Our target was an acyl carrier protein from Rhodospirillales, a type of protein that ferries growing fatty acid chains between enzymes. The site was an acidic patch, mostly loop, with a short helical stretch and a tryptophan. The binder was a nanobody, numbered sequentially along its chain.

Target sequence: MVQKTKAAETPELSQEDIQKIKKIIIERVWVDENEIIPEASLKDDLDFDSLDFIELIMVLEKDFRIHIDNEEMEDIQTVADLYEAVSIRLAQK

Starting nanobody: QVQLVESGGGLVQAEGSLRLSCLVSGDVSMDNSIGWYRQAPGKQREFVARILRSGTILYADSVRGRFTISKDNSKKTLYLQMGSLQPEDTAVYYCRLIYRGRYWGQGTQVTVSS

Predicted complex (target, then binder):
């Protein structure tokens, strides 16, 4: 009943969805959950190569039943970018 | 061409302190993401602390408040100041650098006696 959604911002992912994404990341690269923070660079902090990134996107598309096109993929550099891309597509379902 | 050499390990009594160093050599910037990991006997290697490329510092829950990570860019050296050491901190400690892939040091042994 309270209208607190006026910031015109992308809805945040649920904690359940965030944990699911973190598990997918941990399965592809050798990192600890505590290293997966929004400002971490997928490439420069979490050691993703191009194949790791492509596999991550494919698994996310399947598990969340969303589509992330090639232009969106080019804009995903940090964990925060990844969360935003997933959040936007989940909100559009 | 890039090498990481850890030093500063040793035997220390519980509640003691140690300072680990990791010297980074080669044509590589200290702005790269760099951190500490450890492996206790019979366990998998685990995260201890890291300085991200942005400068943000992360700690494992088990060491937060007791350990301090830092670096000196001019000396190309990463440090881990370890305080309030407990027997559970006994492990080989490794330095890890993310630069065109990943680099690991050979490790330095820390043994905490009760």
């Amino acid at each position: 009943m309270v209208q607190k959604t006026k910031a015109a911002e992308t809805p945040e992912l649920s904690q359940e969805d965030i944990q699911k994404i973190k598990k997918i990341i941990i399965e592809r690269v050798w990192v600890d959950e505590n290293e997966i923070i929004p400002e971490a660079s997928l490439k420069d902090d979490l050691d993703f190569d191009s194949l790791d990134f492509i596999e991550l996107i494919m698994v996310l598309e399947k598990d969340f039943r969303i589509h992330i096109d090639n232009e969106e993929m080019e804009d995903i550099q940090t964990v925060a970018d990844l969360y935003e891309a997933v959040s936007i597509r989940l909100a559009q379902k | 061409q890039v090498q990481l050499v850890e030093s500063g390990g040793g035997l220390v009594q519980a509640e003691g302190s140690l300072r680990l160093s990791c010297l980074v050599s080669g044509d590589v910037s200290m702005d790269n993401s760099i951190g500490w990991y450890r492996q206790a006997p019979g366990k998998q290697r685990e995260f201890v602390a890291r300085i991200l490329r942005s400068g943000t510092i992360l700690y494992a829950d088990s060491v937060r408040g007791r350990f301090t990570i830092s670096k000196d860019n001019s000396k190309k050296t990463l440090y881990l100041q370890m305080g309030s050491l407990q027997p559970e901190d006994t492990a080989v400690y490794y330095c890890r650098l993310i630069y065109r892939g990943r680099y690991w040091g050979q490790g330095t042994q820390v043994t905490v006696s009760s």

At the outset, the binder's framework lay against target Trp30 and Glu35, CDR1 and CDR2 met Asp45, and CDR3 reached Asp47. Each design altered the best one so far, which we'll call the template. Nothing here was measured: structures and binding effects alike were computational predictions.

## Design 1: position 56

Per the model, T56V probably did not alter affinity. In CDR2, Thr56 had only grazed target Ile37 and Glu39, and the similarly sized valine still brushed Ile37. The hydroxyl seemed to matter little, and the template stayed.

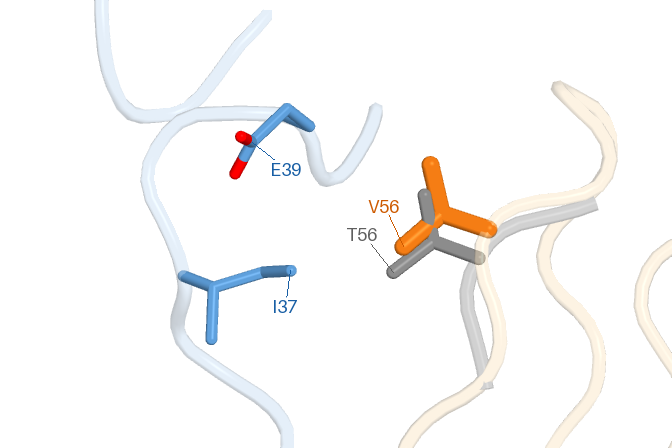
T56V near target Ile37 and Glu39, with the old side chain gray, the new one orange and target residues blue. Throughout, dashed lines are the polar contacts of just the one model drawn; the text follows the consensus of the predictions, so the two can differ.

## Design 2: position 59

Y59E left the nanobody a weaker predicted binder. Tyr59, in CDR2, had made only glancing contact with target Asn34, yet with glutamate the complex could not be modelled confidently. Added negative charge may have been unwelcome against an acidic partner.

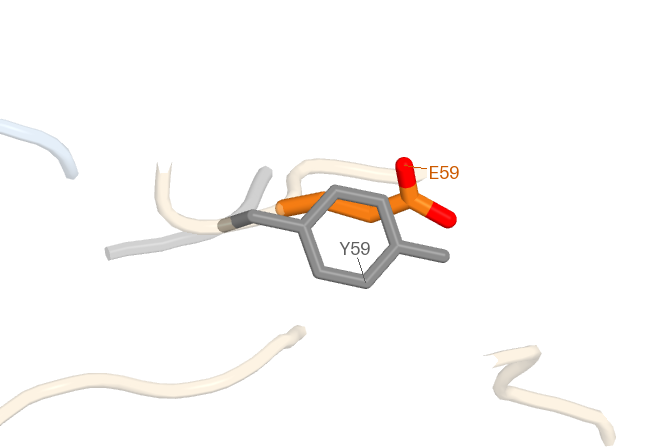
Y59E, with no target residue close enough to be drawn.

## Design 3: positions 33, 50, 59 and 101

When S33R/R50Y/Y59S/G101H was introduced, predicted binding declined sharply, and no reliable pose emerged. Binder Ser33 had hydrogen-bonded to target Asp45, while Arg50 had made a salt bridge with Glu35. Disturbing these plausibly hurt, but no single change could be blamed.

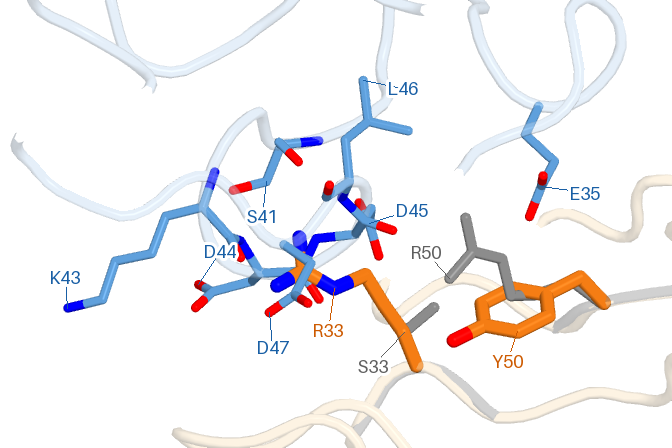
S33R/R50Y laid onto the template's pose, near target Glu35, Asp44, Asp45 and Asp47.

## Design 4: position 102

Per the model, R102L probably lowered affinity. CDR3's salt bridge to target Asp47 became mere packing, and binder Arg96 stopped packing against Trp30. New contacts, including a salt bridge from Arg96 to target Glu35, apparently did not compensate.

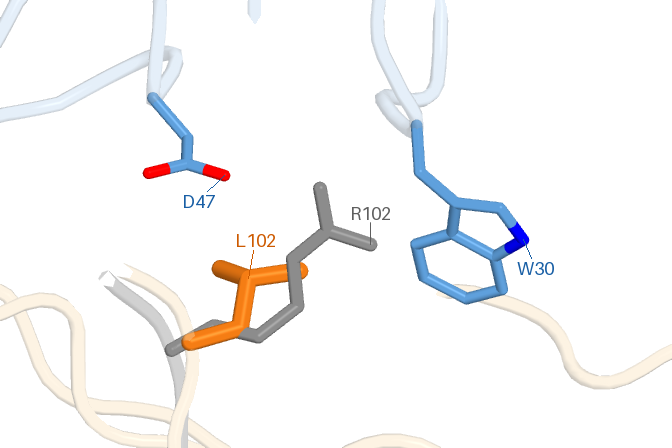
R102L with target Trp30 and Asp47.

## Design 5: positions 33, 56, 96 and 101

S33Y/T56A/R96L/G101T made a far weaker predicted binder, with no dependable placement. In CDR3, Arg96 had rested on target Trp30 and hydrogen-bonded to its backbone, a bond leucine's side chain cannot make. Tyrosine at 33 might also have crowded target Asp45.

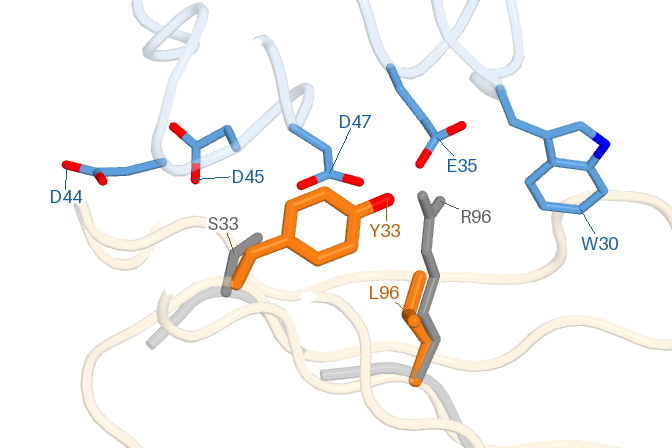
S33Y/R96L overlaid on the template's pose, with target Trp30, Glu35 and Asp45.

## Design 6: position 101

With G101I in the template, modelled binding declined. Gly101 had just skimmed target Asp47, and isoleucine found no lasting contact. Perhaps CDR3 needed glycine's backbone freedom.

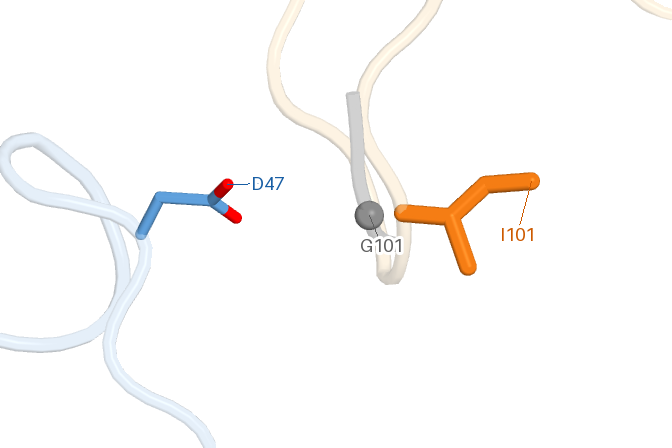
G101I beside target Asp47.

## Design 7: positions 50, 53, 59 and 102

Per the model, R50L/R53S/Y59K/R102A probably boosted affinity, and this became the template. Binder Ser53 kept arginine's backbone hydrogen bond to target Asp45 and added another from its hydroxyl. CDR1 gained contacts with target Asp44, and Ser33 now bonded to Asp45 through its backbone.

Yet both salt bridges went: binder Leu50 simply packed against Glu35, and Ala102 hardly reached Asp47. Lys59 had no stable contact, and the framework lost some packing on Trp30. The credit belonged to the four changes together.

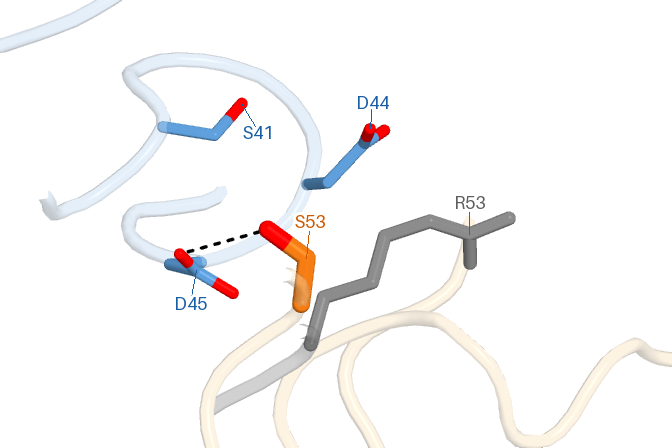
R53S with target Ser41, Asp44 and Asp45.

## Design 8: position 52

L52F left the nanobody a much weaker predicted binder, with an uncertain pose. In CDR2, Leu52 had nestled against target Ile37, Ala40 and Asp45. The larger ring may not have fitted this template's arrangement.

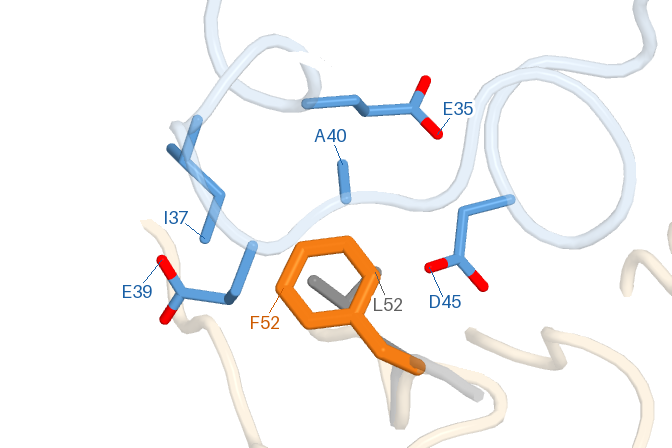
L52F superimposed on the template's pose, near target Glu35, Ile37, Ala40 and Asp45.

## Design 9: position 101

When G101L was introduced, computed binding fell steeply, and the model could not settle on a complex. The backbone of Gly101 had been hydrogen-bonding to target Asp47 in this template. As with isoleucine, a bulky side chain may have distorted the loop.

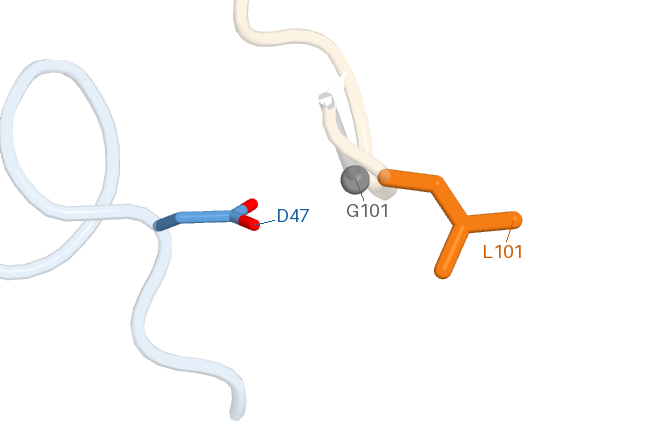
G101L next to target Asp47.

## Design 10: positions 33, 52, 58 and 98

Per the model, S33N/L52R/L58P/I98L probably lowered affinity greatly, leaving no trustworthy pose. Binder Leu52 and Leu58 had both packed against target Ile37, a surface that a charged arginine and a backbone-restricting proline might serve poorly. The other two changes, facing Asp45 and Asp47, could also have contributed.

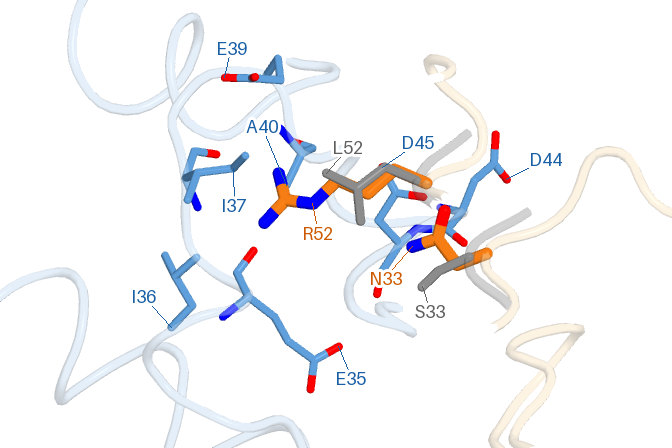
L52R/S33N placed on the template's pose, near target Ile37, Ala40, Asp44 and Asp45.

## Design 11: position 53

S53M produced a far weaker predicted binder. Methionine kept the backbone bond to target Asp45 and leaned on Asp44, much as the original arginine had. But the hydroxyl's bond vanished, along with CDR1's recently gained contacts. This suggested that serine had been doing real work.

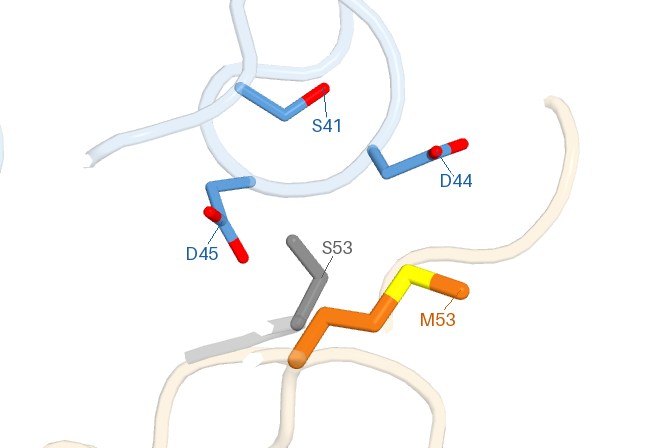
S53M with target Ser41, Asp44 and Asp45.

## Design 12: positions 32, 52, 53 and 100

On introducing N32H/L52R/S53R/R100K, predicted binding dropped heavily, and the placement became unreliable. Again, arginine replaced the leucine against target Ile37, and the hydroxyl bonding to Asp45 was removed. Even against this acidic patch, added positive charge was evidently not enough.

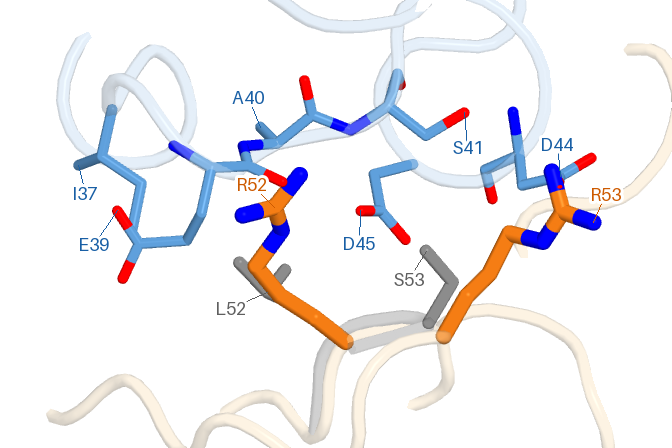
L52R/S53R laid over the template's pose, with target Ile37, Ala40, Asp44 and Asp45.

## Design 13: position 50

Per the model, L50R probably boosted affinity, giving us a new template. Where leucine had only packed against target Glu35, the restored arginine made a salt bridge and also hydrogen-bonded to the backbone of Asp45. Binder Tyr37 regained its packing on Trp30 and Glu35, while CDR1 reverted to bonding Asp45 through the Ser33 side chain. Design 7 had apparently advanced despite its leucine.

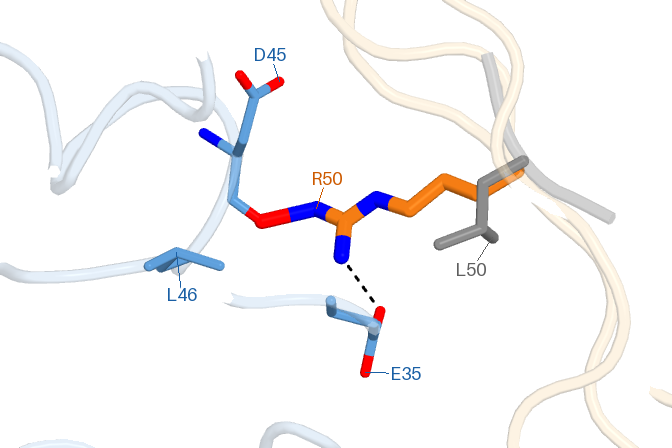
L50R with target Glu35, Asp45 and Leu46.

## Design 14: positions 52, 53, 58 and 98

L52F/S53T/L58N/I98F left the nanobody about an equally good binder in the prediction, so the template stayed. Binder Phe52 added packing on target Glu35, Thr53 preserved both bonds to Asp45, and Asn58 bonded to the backbone of Asn34. Phe98, however, lost isoleucine's packing on Asp47. Gains and losses may have cancelled.

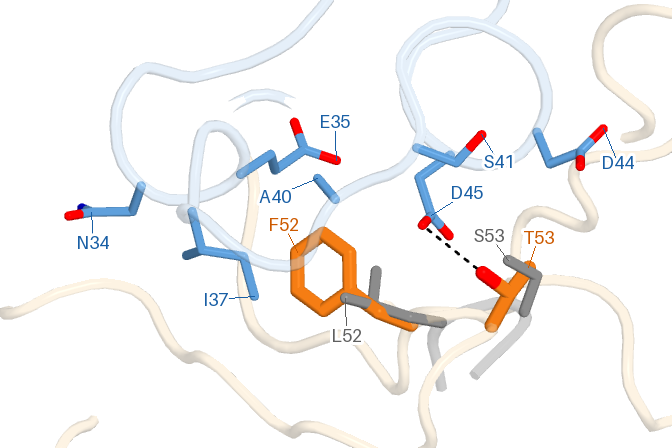
L52F/S53T near target Glu35, Ile37, Ala40 and Asp45.

## Design 15: positions 52, 53, 58 and 101

When L52S/S53D/L58Y/G101K was introduced, modelled binding declined severely, with no convincing complex. Serine offered little to cover target Ile37 and Ala40, aspartate brought like charge toward Asp45, and the CDR3 glycine was gone again. Any of these could have contributed.

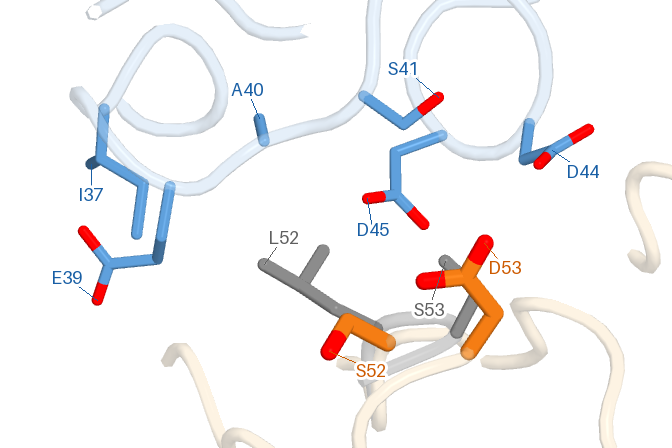
S53D/L52S set on the template's pose, near target Ile37, Ala40, Asp44 and Asp45.

## Design 16: position 52

Per the model, L52F probably boosted affinity, and it was kept. The ring retained leucine's contacts with target Ile37, Ala40 and Asp45 and extended to Glu35, although binder Leu58 no longer packed against Ile37.

This same change had fared very badly in design 8, and the two designs differed only at position 50. Arg50 may have held Glu35 and Asp45 in an arrangement that accommodated the ring.

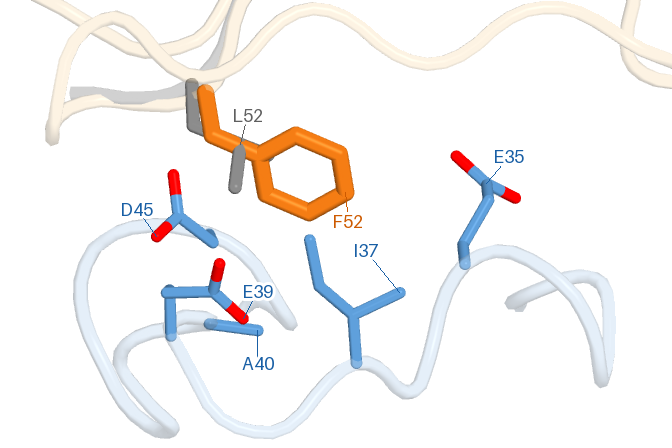
L52F with target Glu35, Ile37, Ala40 and Asp45.

## What this target wanted

Design 16 was the best overall, carrying R53S/L52F/Y59K/R102A relative to the start. It was predicted to bind far better, with a confidently modelled interface.

Final nanobody: QVQLVESGGGLVQAEGSLRLSCLVSGDVSMDNSIGWYRQAPGKQREFVARIFSSGTILKADSVRGRFTISKDNSKKTLYLQMGSLQPEDTAVYYCRLIYRGAYWGQGTQVTVSS

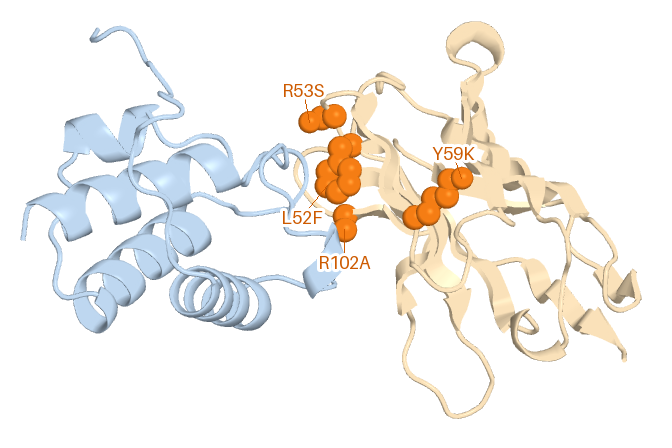
The whole final complex, with the target pale blue, the binder pale orange and side chains that differ from the start as orange spheres.

The predictions favored a core in CDR2: arginine at 50 to bridge target Glu35 and Asp45, a small hydroxyl side chain at 53 to bond with Asp45, and a hydrophobic residue at 52 over Ile37 and Ala40. Phenylalanine beat leucine there, but only alongside Arg50.

Around that core, binder Ser33 bonded to target Asp45, while Ile98 and Gly101 met Asp47. Binder Tyr37, Arg45, Arg96 and Trp104 gathered around Trp30, and Phe47 lay against Asp32 and Glu35. Of these, only Gly101 was tested singly. Lys59 and Ala102 arrived in a group, so their own value remained unknown.

The predictions argued against bulky replacements for Gly101, methionine at 53, glutamate at 59 and leucine in place of Arg102. Above all, they favored side chains matched to particular target residues, and to their own neighbors, over simply adding positive charge.